Designing a minibinder against the Ref nuclease

Target, from the recombination enhancement function (Ref) nuclease: MRSGWRLSDIMQSIINGNRKDRCYICGRYGSMQEHHMMHGTANRRNAEHYGLKVYLCPRCHHRVHCEPGGELDLELKKLAQAEFERKWGHKEWMKVFQKNYL

Starting binder, 76 residues: QRLSDSEYKRRLKALVRRLGRAAERSESREEFRRAVRRIAAEIFRLFAANGVHGGSHREPHLEAFYRNVERMYDEQ

Predicted complex (target, then binder):
Amino acid sequence: MRSGWRLSDIMQSIINGNRKDRCYICGRYGSMQEHHMMHGTANRRNAEHYGLKVYLCPRCHHRVHCEPGGELDLELKKLAQAEFERKWGHKEWMKVFQKNYL
Amino acid sequence: QRLSDSEYKRRLKALVRRLGRAAERSESREEFRRAVRRIAAEIFRLFAANGVHGGSHREPHLEAFYRNVERMYDEQ
Repeated sequence: MRSGWRLSDIMQSIINGNRKDRCYICGRYGSMQEHHMMHGTANRRNAEHYGLKVYLCPRCHHRVHCEPGGELDLELKKLAQAEFERKWGHKEWMKVFQKNYL
Repeated sequence: QRLSDSEYKRRLKALVRRLGRAAERSESREEFRRAVRRIAAEIFRLFAANGVHGGSHREPHLEAFYRNVERMYDEQ
């Protein structure tokens, strides 16, 4: 495949401080995985579409997924909502994701 | 009825690959932009059929889509 174009390069994260080469949680450099901050079939697709995603190292990514609704997972959802609402407002957040975390 | 995650990802990946091929093959920015309009229409139809919600602010994030596509064209 010559082009190498990926959706993630087109639908970029809106999260401040997010870096492709550094874990958003622990700050270590290395090989990163893309974490979608909202979960569920439609929620994940909308998270991709609206850029509600951060790069995490494999260890931190695993930690978040092993404790759904845990402190780390909820803090990321609160951050996603805050950043979304700064751009598009609370009404639009509730239309898209149907749950308030703030 | 919405697509499974695997089928959705497969179709979206294929459409994005078409954007990359259009960027590689186009001889002018105008030719590229025509191809992007056609392919983006398919992408947006796929989004709408699969629960991606644009809301009343749909225009601003679509602007980011096109801006990033143009940037990627320039960077190749």

The site had two neighbouring parts. One was the target's N-terminal stretch, M1 to Q12, with hydrophobic side chains at W5, L7, I10 and M11. The other was a more polar, helical surface that included R45, N46, H49, Y50 and W88. The three-helix starting binder covered the first mainly with helices 1 and 3, and the second mainly with the end of helix 2, the following loop and the start of helix 3.

All structures and binding effects here were computed, not measured. Each variant was compared with the parent sequence, meaning the best design up to that point.

When N68H was introduced into the starting binder, predicted binding declined sharply. Binder N68, in helix 3, had packed against target I10 and hydrogen-bonded to its backbone. The histidine variant could not be placed reliably on the target, so its contacts were unknown. A ring may have been too bulky where a small amide had reached the main chain.

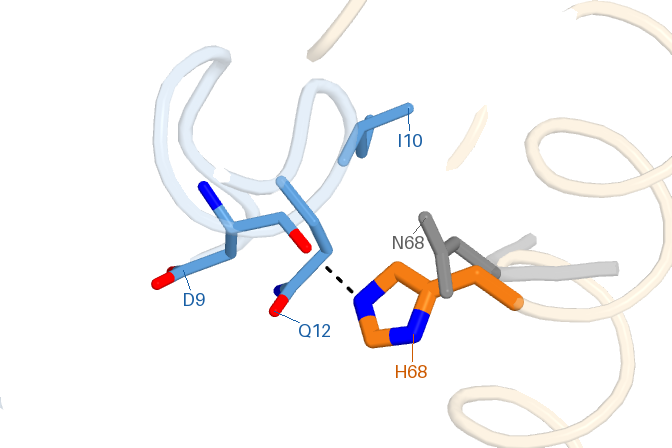
N68H beside target D9, I10 and Q12, with the old side chain in gray, the new one in orange and target residues in blue. Dashes in these pictures mark polar contacts in a single prediction; the text follows the consensus of the predictions, so the two can differ.

In comparison to the parent sequence, the binder carrying G20V+H61T+R71S showed a large loss of predicted affinity. In helix 3, H61 had hydrogen-bonded to target H49 and lain against H49, Y50 and W88, whereas threonine reached only H49. S71 lost the arginine's bond to the target D9 backbone. V20 in helix 1 gained contact with target W5, but binder L19, A23 and F32 all lost theirs, suggesting that the valine crowded the tryptophan away from them.

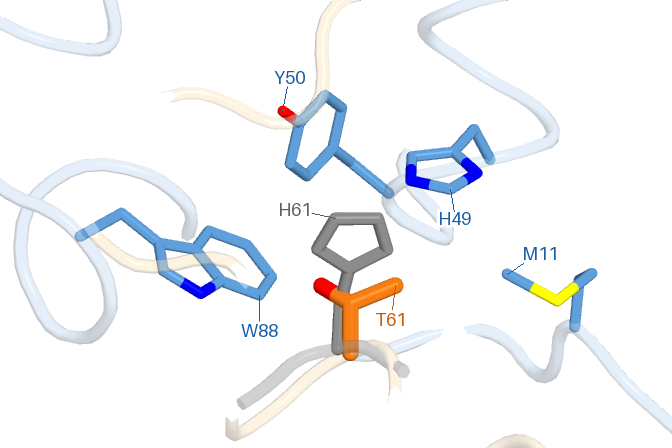
H61T with target M11, H49, Y50 and W88.

Versus the parent sequence, R17F+L19F+V52D was probably a much weaker binder. In helix 1, R17 had only grazed target S3, while L19 had rested on W5. Loop residue V52 had sat against target R45, N46 and H49. No trustworthy complex emerged. Burying a carboxylate in place of that valine could have been costly, though the three mutations could not be separated.

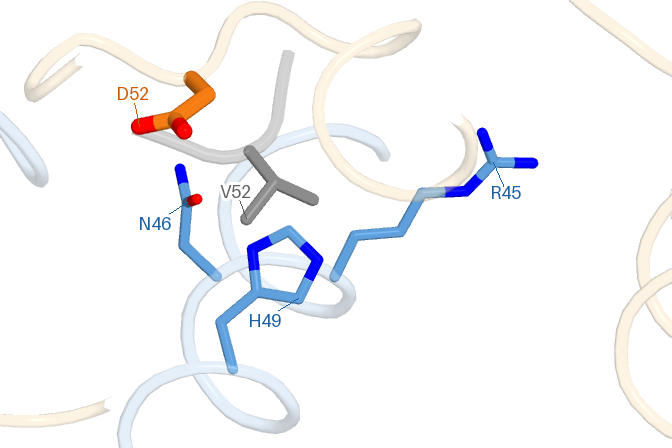
V52D with target R45, N46 and H49.

With P60E introduced, predicted binding improved. The proline, near the start of helix 3, had hardly reached target W88. Glutamate formed a hydrogen bond to it, presumably accepting from the indole NH, which proline's side chain cannot do. Binder F44 also came against target H49, although H61 lost its hydrogen bond to H49 and N50 its backbone bond with R45. P60E was carried forward.

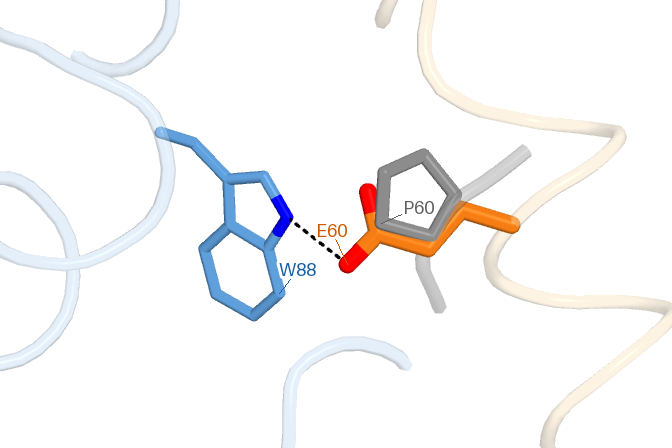
P60E with target W88.

Compared with this new parent sequence, F47E+G54I+V69A showed a large gain in predicted affinity. In helix 2, F47 had simply packed on target H49, and glutamate kept that contact while adding a hydrogen bond. I54 gave the loop a hydrophobic side chain against H49, where glycine had offered none. A69 in helix 3 gave up most of the valine's contact with target W5 and I10, while binder N50 regained its backbone bond with R45 and packed against it. Fuller enclosure of H49 was a plausible explanation, but no mutation was tested alone. All three joined the parent sequence.

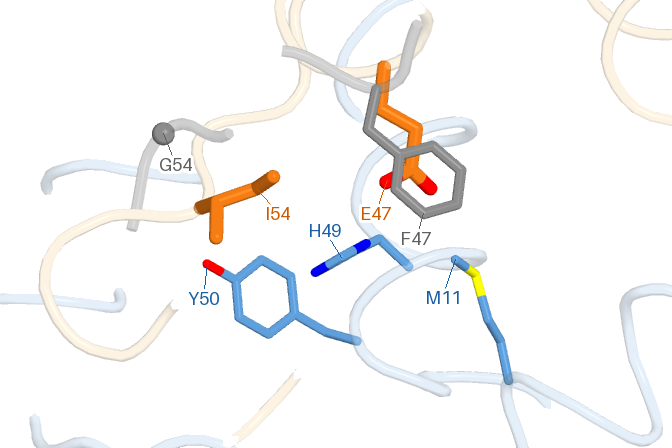
G54I and F47E with target M11, H49 and Y50, the old binder laid onto the new pose.

Against the updated parent sequence, N50D was likely a far weaker binder. N50, at the end of helix 2, had packed on target R45 and made a backbone hydrogen bond with it. An acid beside an arginine might have looked attractive, yet no dependable pose was found. Since aspartate is nearly the same shape, the neutral amide itself may have mattered.

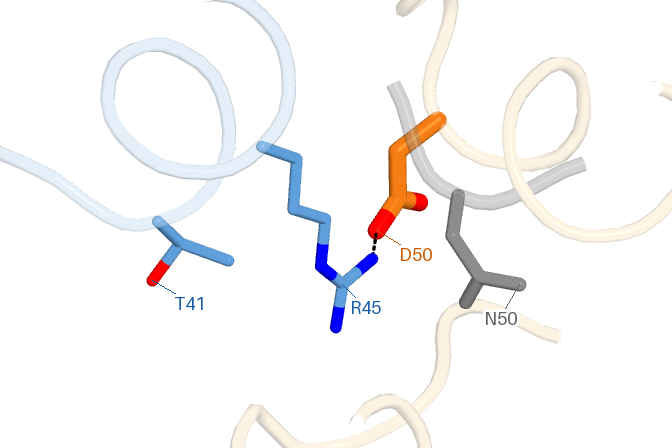
N50D with target T41 and R45.

When Y8L+L12F+E47K+Y73H went into the parent sequence, modelled binding declined. In helix 1, L8 still lay on target R45 and F12 on target L7, while H73 in helix 3 gained contact with W5. K47 stayed against target H49 but lost the hydrogen bond, and binder N50 and V52 lost packing on R45 and N46, respectively. Reversing the charge beside H49 was a reasonable suspect, though not an isolated one.

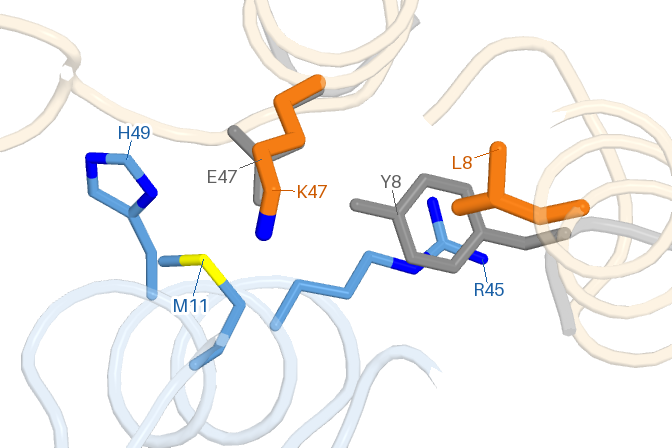
E47K and Y8L with target M11, R45 and H49.

Relative to the parent sequence, N50T showed a large drop in computed affinity. Threonine kept both of the asparagine's interactions with target R45, but binder L3 and G51 lost their backbone bonds with target R45 and N46. The branched side chain may have distorted the turn out of helix 2. Together with N50D, this suggested that both the shape and the chemistry of asparagine counted.

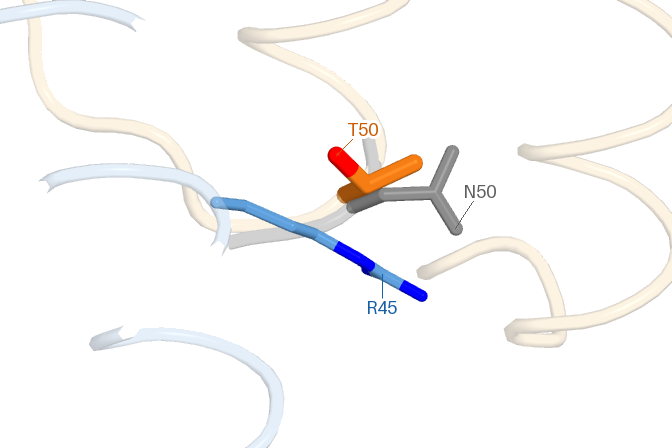
N50T with target R45.

Versus the parent sequence, Y8N was probably about as good a binder. Asparagine packed on target R45 as tyrosine had, so an aromatic ring seemed unnecessary there. Elsewhere, binder I43 gained contact with target L7, while N50 lost its packing on R45 and R71 its bond to D9. The parent sequence kept Y8.

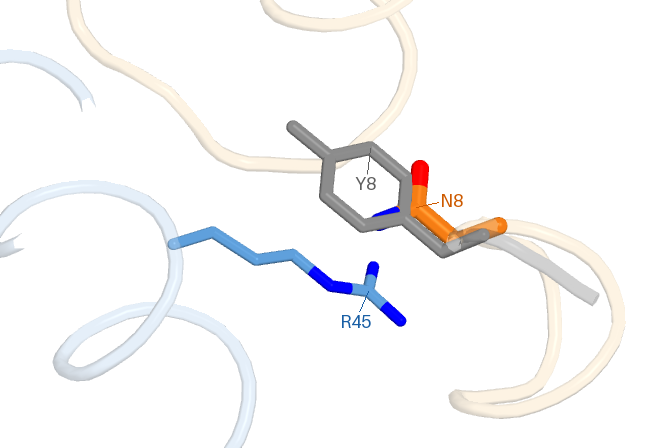
Y8N with target R45.

Introducing L3Y+F44L+I54W+Y73W made predicted binding fall steeply. Near the binder's N-terminus, Y3 preserved the backbone bond with target R45, and W73, like the tyrosine, only brushed W5. W54 stayed on target H49 and added a backbone bond with Y50. However, L44 in helix 2 lost the phenylalanine's contact with H49, and binder F65 and M72 came off target M11 and I10. Those losses may have outweighed the new contacts, which included binder V16 and L19 on I10.

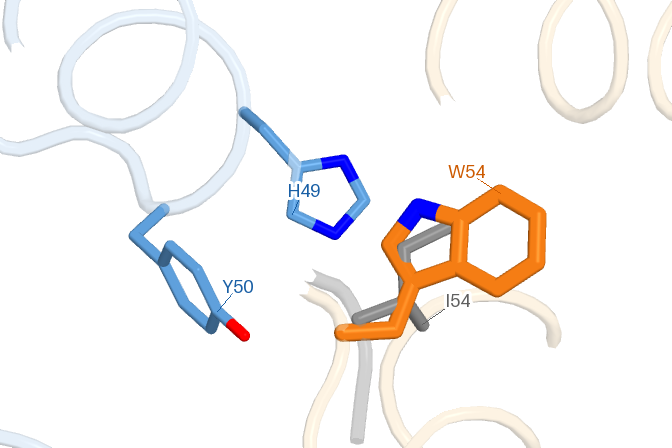
I54W with target H49 and Y50.

In comparison to the parent sequence, L3I+G20A+V52A+Y73L showed much lower predicted affinity. A20 and L73 both packed on target W5, which their predecessors had scarcely reached. But A52 no longer extended to target H49, I3 lost the backbone bond with R45, and binder D5 lost its salt bridge to that arginine. Extra packing on W5 apparently could not make up for a looser hold around R45 and H49.

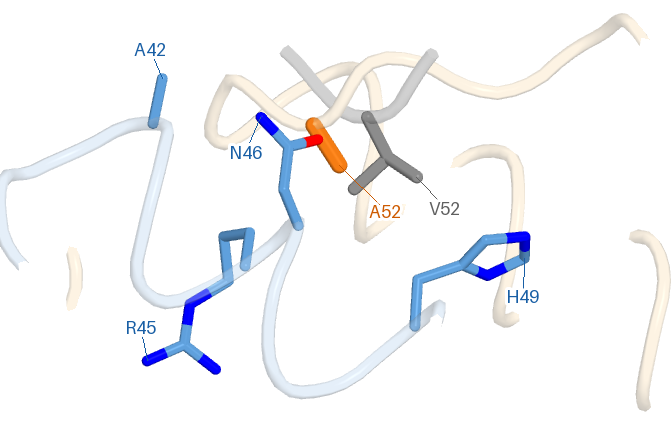
V52A with target A42, R45, N46 and H49.

Next to the parent sequence, F32S+I54T+M72H was likely the weaker binder. F32 in helix 2 had packed on target W5, and M72 in helix 3 on W5, D9 and I10. Neither polar replacement held a lasting contact, consistent with that patch preferring hydrophobic partners. T54 remained on target H49, but binder F44 left H49 and H61 left W88, so the changes reached both parts of the site.

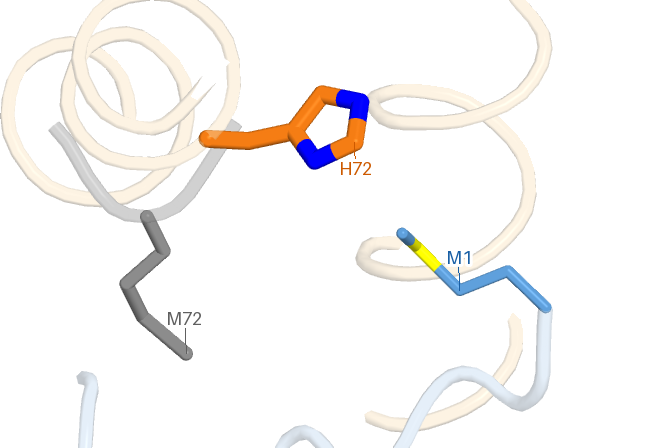
M72H with target M1, the old binder laid onto the new pose.

When Y8K+L19H+E47M+N50Q was introduced, predicted binding dropped greatly. The original residues had contacted target R45 (Y8 and N50), W5 (L19) and H49 (E47), and the variant gave no reliable pose. Lysine risked repulsion from R45, histidine brought polarity next to W5, and methionine could not reproduce the glutamate's hydrogen bond. The variant also replaced N50, which had already appeared sensitive on its own.

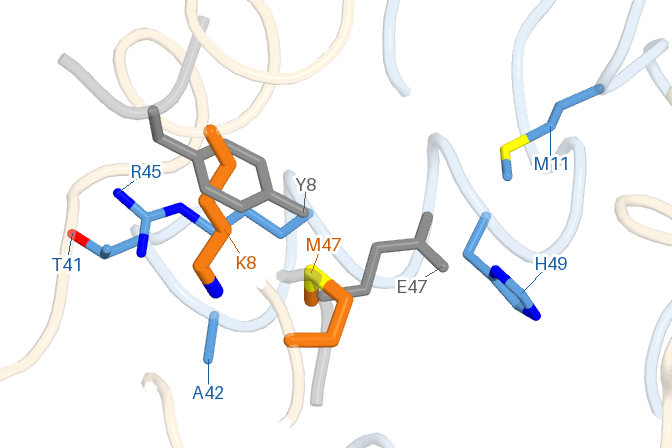
E47M and Y8K with target M11, T41, A42, R45 and H49, the variant laid onto the earlier design's pose.

Compared with the parent sequence, E24F+V52I+H53T showed a large loss of modelled affinity. F24 in helix 1 found no stable partner, where glutamate had skimmed the target's N-terminus. In the loop, I52 kept the valine's contacts, and T53 kept the backbone bonds with target N46 and Y50 and the packing on V96, losing only K95. These small local changes did not explain so large a drop. Binder F44 and H61 also came off target H49, and F65 off M11, hinting at a wider shift.

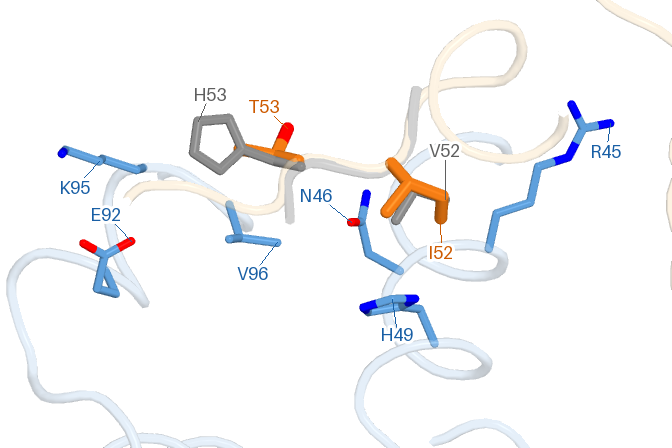
H53T and V52I with target R45, N46, H49, E92, K95 and V96.

Versus the parent sequence, R2Y+K13Q+R17D+Y66V was probably the stronger binder. In helix 1, neither K13 nor R17 had held a steady contact in the parent sequence. Q13 now hydrogen-bonded to the target W5 backbone, and D17 to both the backbone and side chain of S3. Y2 remained marginal and V66 stayed clear of the target, while N50 lost its packing on R45 and R71 its bond to D9. The new bonds were the likeliest source of the gain, although removing three positive charges may also have helped near the target's arginines. All four mutations were carried forward.

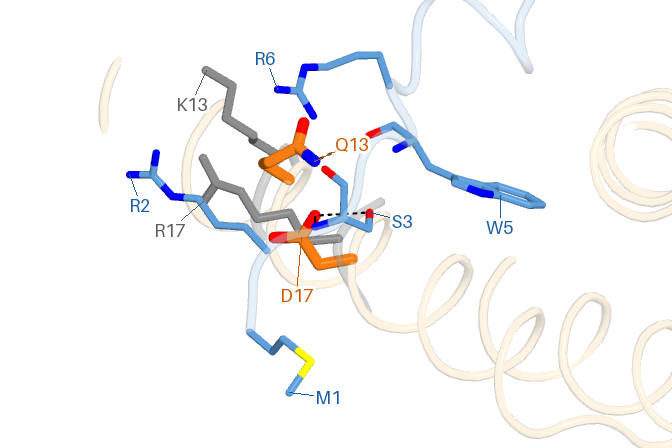
R17D and K13Q with target M1, R2, S3, W5 and R6.

With L12N+L19F+R71H added to that parent sequence, predicted binding declined. N12 still met target L7, but put a polar amide against a hydrophobic side chain. H71 lost the arginine's faint contact with target Q12. F19 reached target I10 as well as W5, yet binder A23 came off W5 and E60 lost its bond to W88. The larger ring may have shifted the fit, though its effect was not isolated.

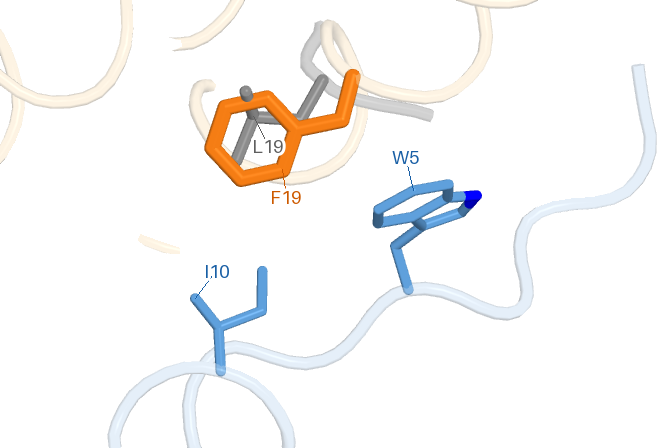
L19F with target W5 and I10.

The best design overall carried R2Y+K13Q+R17D+F47E+G54I+P60E+Y66V+V69A. It was predicted to bind far better than the starting binder, with a confidently modelled interface.

Final sequence: QYLSDSEYKRRLQALVDRLGRAAERSESREEFRRAVRRIAAEIFRLEAANGVHIGSHREEHLEAFVRNAERMYDEQ

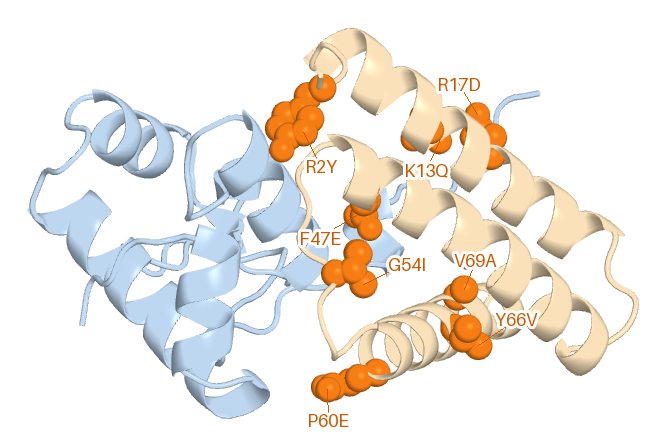
The whole final complex, with the target in pale blue, the binder in pale orange and side chains that differ from the start as orange spheres.

For this target, the predictions favored hydrophobic cover over W5, L7, I10 and M11, supplied by binder L12, V16, L19, A23, F32, F65 and M72. Along that same target stretch, they favored compact polar side chains that could reach the backbone: binder Q13, D17 and N68. Target H49 was best surrounded by binder F44, V52, I54 and H61, with E47 providing a hydrogen bond, and target W88 suited an acceptor at binder position 60. The binder's N50, G51 and H53 held target R45, N46 and Y50 through backbone bonds, while position 8 tolerated a smaller neutral residue.

The clearest things to avoid in the binder, according to the predictions, were histidine at 68 and aspartate or threonine at 50, each tested alone. The combined variants argued more tentatively against polar residues in the hydrophobic patch, added bulk around target W5, and the loss of packing or hydrogen bonding at target H49.